# Tuning a minibinder against a bacterial DUF3303 protein

The target is a bacterial DUF3303 domain-containing protein, possibly just one domain of it.

Target sequence: MRFITTFKKTKECSFGSWLKLVDDLKPHMQKNGLKLIVATETEDGTRIYDIAEAETMEGITAFMSDPEVIRMRQEAGVDTDSQEVVSAVSEYHIFQN

The starting design, an 84-residue minibinder: SGEERNRRRLFRFIARAGRAILDDAESLMRRLKGVTEPLREAHRRFSEALREFAADPNDARLKVLEATLGVLFKELDELKARNA

Here is the predicted structure of the unmutated complex.
């Protein structure tokens, strides 16, 4: 299943710092059947929009409720309570311009 | 408690994810040819499980939601294959 999702972060959490957080989270995502496809940051630096894939809803719950994942995201400046689903999606494409 | 609030927020996120899946499934069933009775039944069961989960979120209802979703995706994949 694939979604567009969004959440808030502090401006002090740069996009580059957030990408490093995603790298550190990769083992936690992999064990729960999750991966990120693409992400972008709003102009003011306070919000991320991403396309994520999940194998199961239980994997989403396990990842988002994991105390270690919550700690890592919050320490980086992510507002974990702001996580929202924008839409379910079927296809995506990344242009190589 | 803070953990209970976080768990309730996560369940609301899951319910919204389920709604988004259901809306996409209904759109596919309107557009594509060869919608079967098993697919209509899978859609009904997932829709009911989602309604019950959203009304009173808990682990037992999440398991039912996941099980009904599995059947729905199987039937949707078969529908897509018939229209490939």
């Amino acid at each position: 299943m694939r979604f567009i999702t969004t959440f808030k972060k502090t401006k002090e959490c740069s996009f580059g710092s957030w990408l490093k957080l995603v790298d550190d989270l990769k083992p936690h995502m992999q064990k729960n059947g999750l991966k990120l496809i693409v992400a972008t940051e709003t102009e003011d630096g306070t919000r991320i929009y991403d396309i994520a894939e999940a194998e199961t809803m239980e994997g989403i719950t396990a990842f988002m409720s994991d105390p270690e994942v919550i700690r890592m995201r919050q320490e980086a400046g992510v507002d974990t309570d702001s996580q929202e689903v924008v839409s379910a999606v079927s296809e995506y494409h990344i242009f190589q311009n | 408690s803070g953990e209970e609030r976080n768990r309730r927020r996560l369940f609301r996120f899951i319910a919204r994810a389920g709604r988004a899946i259901l809306d996409d499934a209904e759109s596919l069933m309107r557009r594509l040819k060869g919608v079967t009775e098993p697919l209509r039944e899978a859609h009904r069961r997932f829709s009911e499980a989602l309604r019950e989960f959203a009304a009173d979120p808990n682990d037992a209802r999440l398991k039912v939601l996941e099980a009904t979703l599995g059947v729905l995706f199987k039937e949707l994949d078969e529908l897509k294959a018939r229209n490939a």

The site spans target helices, carrying Met57, Ile60, Thr61, Met64 and Asp81, and strands, carrying Met1, Phe3, Glu84 and Val85. The binder meets it with helices 1 and 3. All structures and binding effects here come from computation, not measurement.

## Trial 1: I14N

Binder Ile14, in helix 1, rests against target Met57 and Ile60. What happens to predicted binding with I14N?

Result: It decreases, so the start remains the running best. No reliable pose emerges, but polar asparagine plausibly suits these greasy partners poorly.

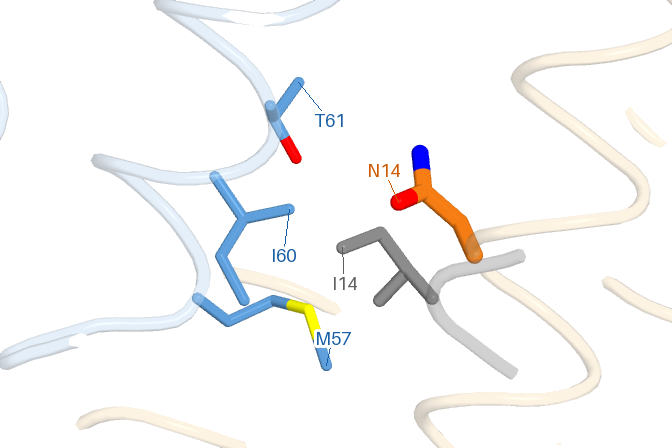
I14N near target Met57, Ile60 and Thr61, with the old side chain gray, the new one orange and target residues blue. These views use one predicted model apiece and draw its polar contacts as dashes; the text counts only contacts that most of the models share.

## Trial 2: L62F

Binder Leu62, in helix 3, touches target Glu58 and Thr61. Is L62F predicted to bind more strongly or weakly than the running best?

Result: Neither; it is about on par, and leucine stays. The ring also reaches target Met57, to no evident benefit.

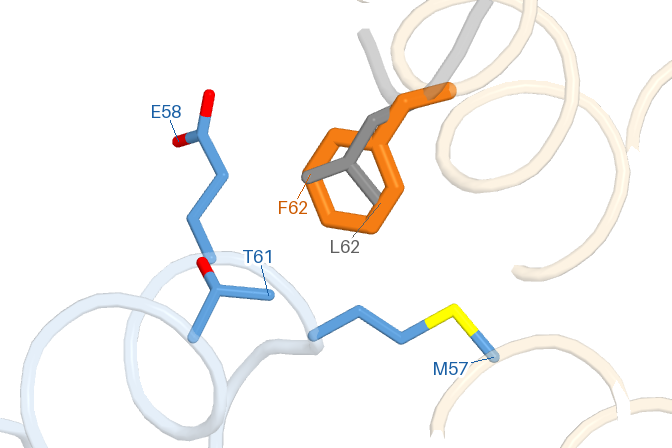
L62F with target Met57, Glu58 and Thr61.

## Trial 3: I14M

Binder Ile14 contacts target Met57 and Ile60. If the running best acquires I14M, which way does modelled binding move?

Result: Upward, and I14M is carried forward. Methionine keeps both partners, and its flexible chain may fit them better, though helix 3 contacts also shift.

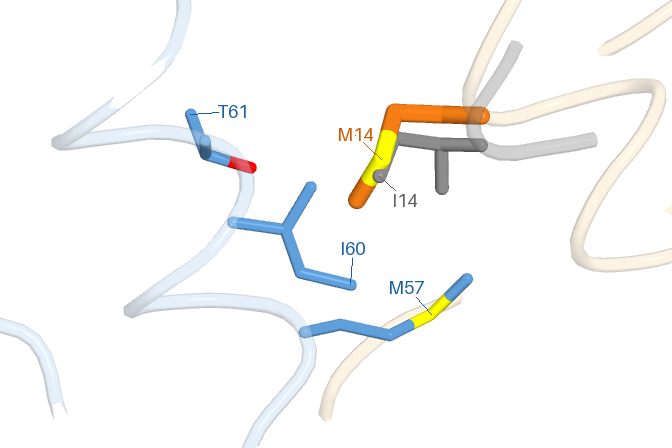
I14M with target Met57, Ile60 and Thr61.

## Trial 4: R9N

Binder Arg9, in helix 1, forms a salt bridge with target Asp81 and a hydrogen bond to Thr80. Which describes R9N: a stronger predicted binder or a weaker one?

Result: A much stronger one, and R9N is kept. Asn9 still touches target Asp81 and hydrogen-bonds to the Thr80 backbone, while binder Phe13 gains target Thr5. The shorter side chain may let the helix settle better.

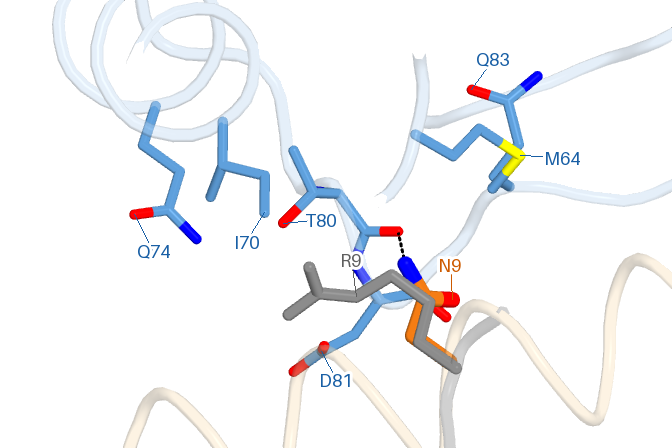
R9N with target Thr80, Asp81 and their neighbours.

## Trial 5: F13M

Binder Phe13, in helix 1, nestles among target Thr5, Ile60, Met64, Gln83, Glu84 and Val85. Which direction does computed affinity move with F13M?

Result: Sharply downward, so phenylalanine stays. Of those partners, methionine retains only Met64 and Gln83, suggesting that the broad ring is needed to fill this pocket.

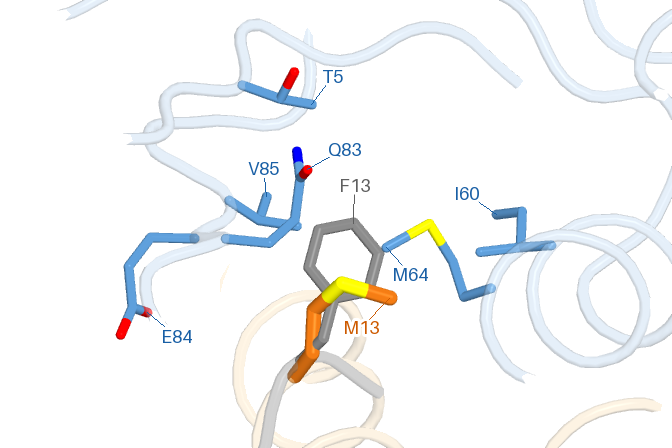
F13M with target Thr5, Ile60, Met64, Gln83, Glu84 and Val85.

## Trial 6: A17G

Binder Ala17, in helix 1, lies against target Phe3. Does A17G hurt or help predicted binding?

Result: It hurts greatly, and alanine stays. Glycine only grazes target Phe3 and Val85. Losing the methyl group probably costs both packing and helix stability.

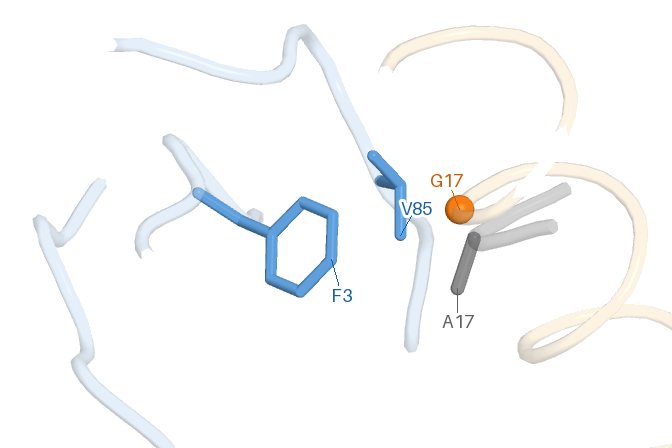
A17G with target Phe3 and Val85.

## Trial 7: L10Y

Binder Leu10, in helix 1, touches target Thr61 and Met64. What happens to modelled binding with L10Y?

Result: It falls steeply, so leucine stays. The binder cannot be placed with confidence; tyrosine may be too bulky here.

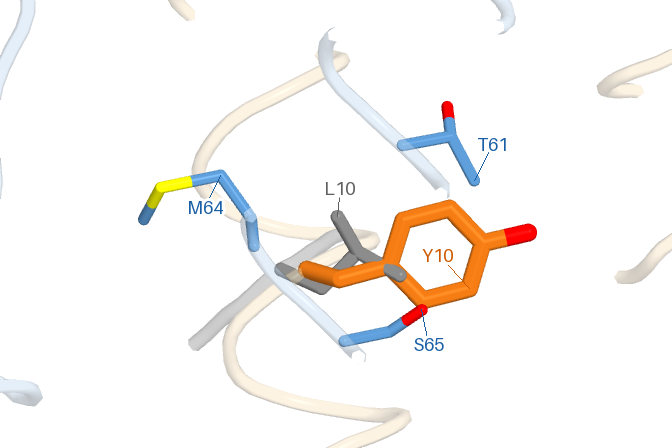
L10Y with target Thr61, Met64 and Ser65.

## Trial 8: M14A

Binder Met14 leans on target Met57 and Ile60. Is M14A a stronger or weaker predicted binder than the running best?

Result: Far weaker, and it is dropped. Alanine merely brushes target Met57, probably leaving a gap in the hydrophobic patch.

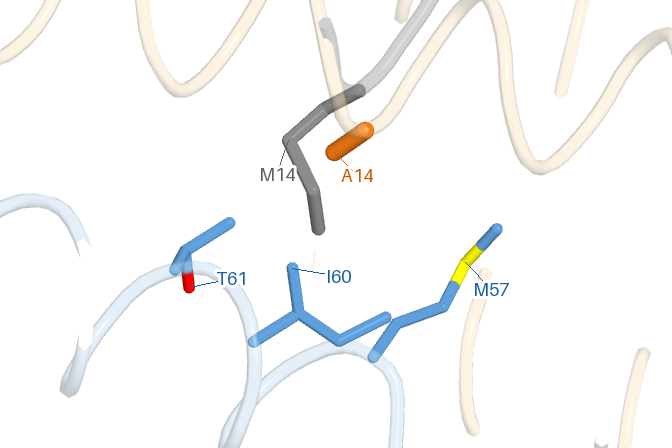
M14A with target Met57, Ile60 and Thr61.

## Trial 9: L62A

Binder Leu62 now only skims target Thr61. If the running best acquires L62A, where does computed binding go?

Result: Far downward, so leucine stays. Alanine makes no lasting target contact, and binder Met14 loses target Ile60. Leucine's slight contact hardly explains this; it may support the binder's own packing.

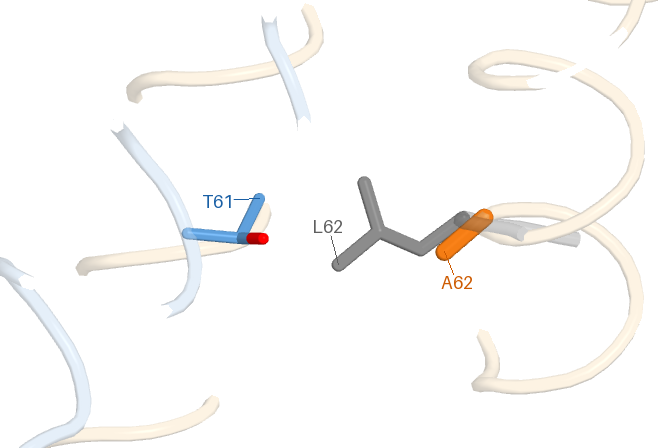
L62A with target Thr61.

## Trial 10: E66V

Binder Glu66, in helix 3, touches target Met57 and the like-charged Glu58, and hydrogen-bonds to Thr61. Is E66V better described as a stronger or weaker predicted binder?

Result: A much weaker one, and glutamate stays. Valine keeps the local packing but loses the hydrogen bond, which may position the helix: binder Leu65 also loses target Met57, and binder Leu69 loses target Met1.

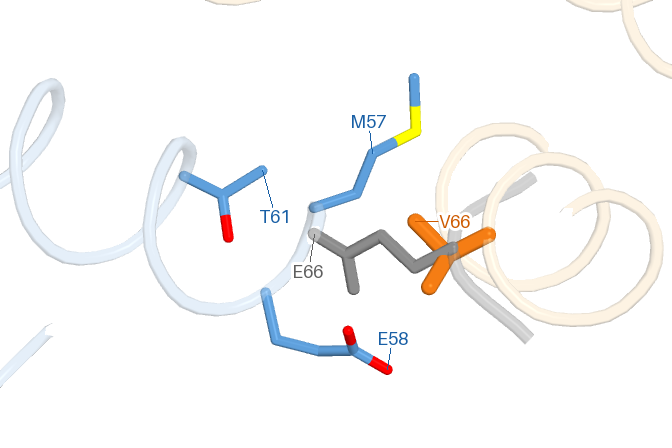
E66V with target Met57, Glu58 and Thr61.

## Trial 11: E66R

Binder Glu66 bonds to target Thr61 while sitting near the negative Glu58. Which direction does predicted affinity move with the charge reversal E66R?

Result: Steeply downward, so the mutation is dropped. Arginine forms a salt bridge with target Glu58, yet loses the same hydrogen bond and helix 3 contacts as valine. Those apparently outweigh charge pairing.

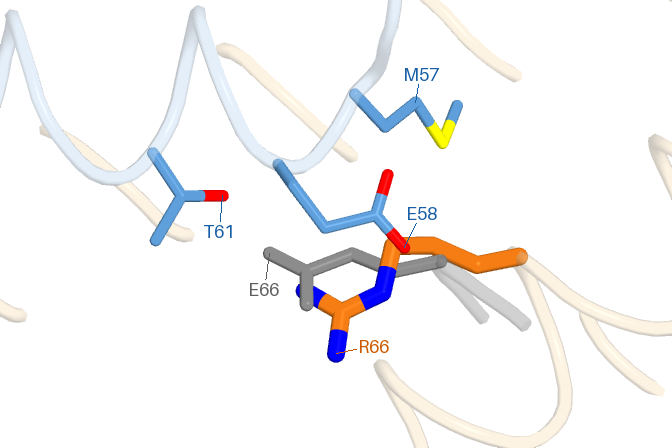
E66R with target Met57, Glu58 and Thr61.

## Trial 12: R16Q

Binder Arg16, in helix 1, forms a salt bridge with target Glu84 and touches Val85. Does R16Q hurt or help modelled binding?

Result: It helps, and joins the running best. Gln16 lies against both target residues and hydrogen-bonds to the Val85 backbone, perhaps a better anchor than a flexible salt bridge.

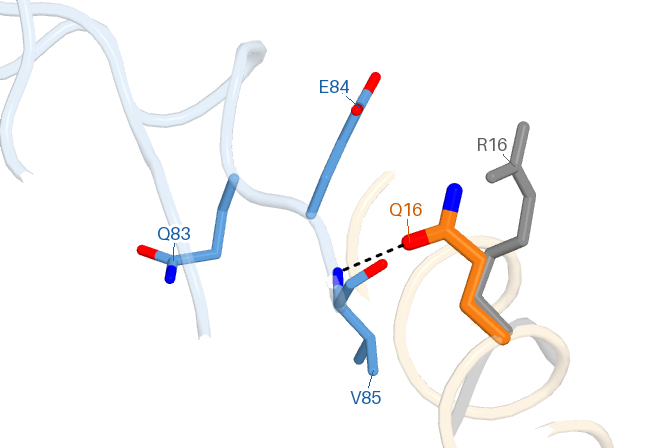
R16Q with target Gln83, Glu84 and Val85.

## Trial 13: L62N

Binder Leu62 makes only glancing contact with target Thr61. What happens to computed binding with L62N?

Result: It decreases greatly, and leucine stays. Asparagine does touch target Glu58. Since phenylalanine is tolerated and alanine is not, the position seems to need hydrophobic bulk.

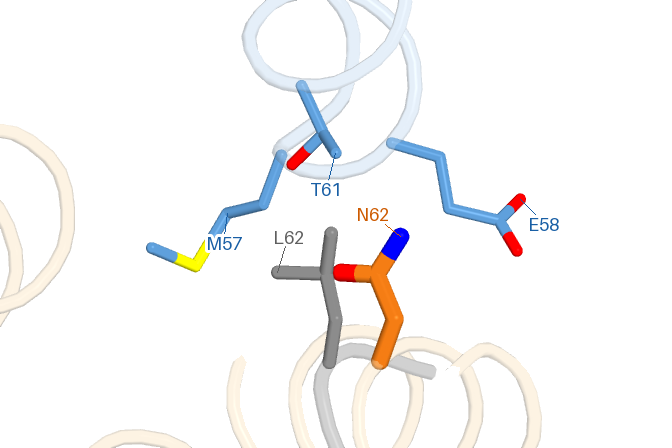
L62N with target Met57, Glu58 and Thr61, the old binder overlaid on the new pose.

## Trial 14: M14Q

Binder Met14 sits against target Met57 and Ile60. With similarly sized glutamine, is M14Q a stronger or weaker predicted binder?

Result: Much weaker, so methionine stays. Glutamine hydrogen-bonds to target Thr61 and the Met57 backbone but loses Ile60. Polar bonds seem a poor substitute for hydrophobic packing here.

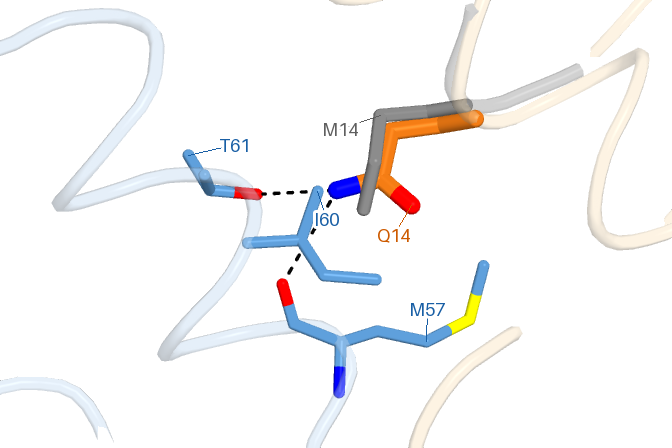
M14Q with target Met57, Ile60 and Thr61.

## Trial 15: L69A

Binder Leu69, in helix 3, contacts target Met1 and Met57. If the running best acquires L69A, which way is binding expected to move?

Result: Upward, and L69A is kept. Alanine retains only target Met57, but binder Ala20, Ile21 and Asp24 gain target Phe3, Met57 and Ala88, respectively. Less bulk may let helix 1 sit closer.

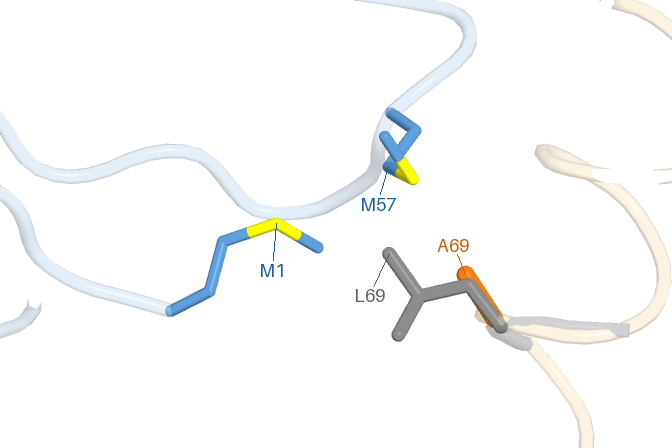
L69A with target Met1 and Met57.

## Trial 16: N6F

Binder Asn6, in helix 1, touches target Ile70. Which describes N6F: a stronger predicted binder or a weaker one?

Result: A weaker one, so asparagine stays. The ring adds target Ser65, binder Leu10 trades target Thr61 for Met64, and binder Ile21 gains target Met1. The bulk may nudge the helix into a poorer fit.

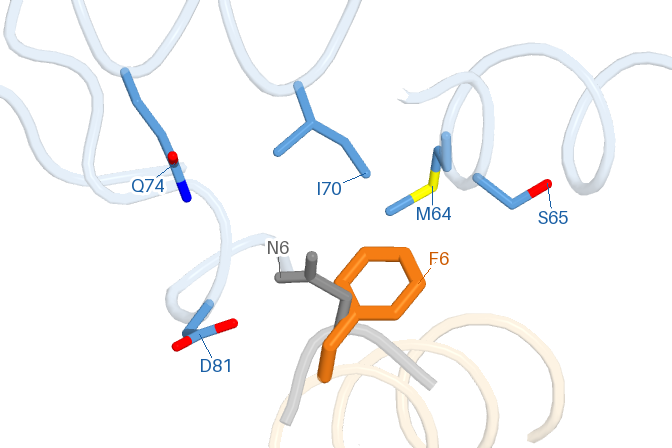
N6F with target Ser65, Ile70 and their neighbours.

## What this target wants

The overall best design carries R9N+I14M+R16Q+L69A. It is predicted to bind far better than the start, with a confidently modelled interface.

Final sequence: SGEERNRRNLFRFMAQAGRAILDDAESLMRRLKGVTEPLREAHRRFSEALREFAADPNDARLKVLEATAGVLFKELDELKARNA

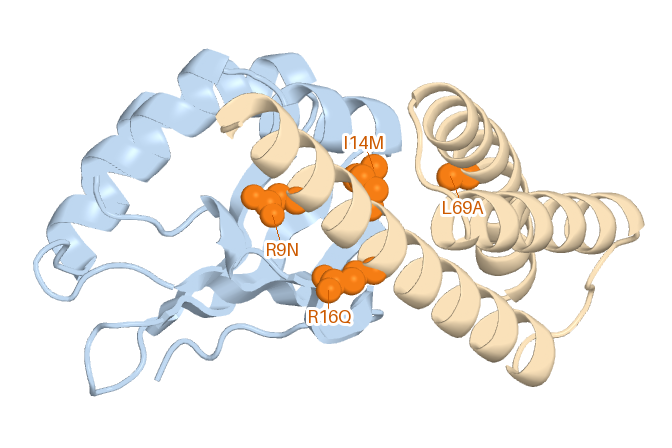
The final complex, with the target pale blue, the binder pale orange and the mutated side chains as orange spheres.

The predictions favor a hydrophobic centre: binder Phe13 between the target's helix and strands, Met14 on target Met57 and Ile60, and Ala17 on target Phe3. Elsewhere on the binder, they prefer leucine to tyrosine at 10, hydrophobic bulk at 62, and alanine to leucine at 69.

Around that centre, they favor hydrogen bonding from binder Asn9 near target Thr80 and Asp81, Gln16 to the target's Val85 backbone, and Glu66 to target Thr61. On the binder, they disfavor polar or tiny residues at 14 and 62, methionine at 13, glycine at 17, phenylalanine at 6 and valine at 66. Arginine fares worse at 9, 16 and 66, even though each forms a salt bridge.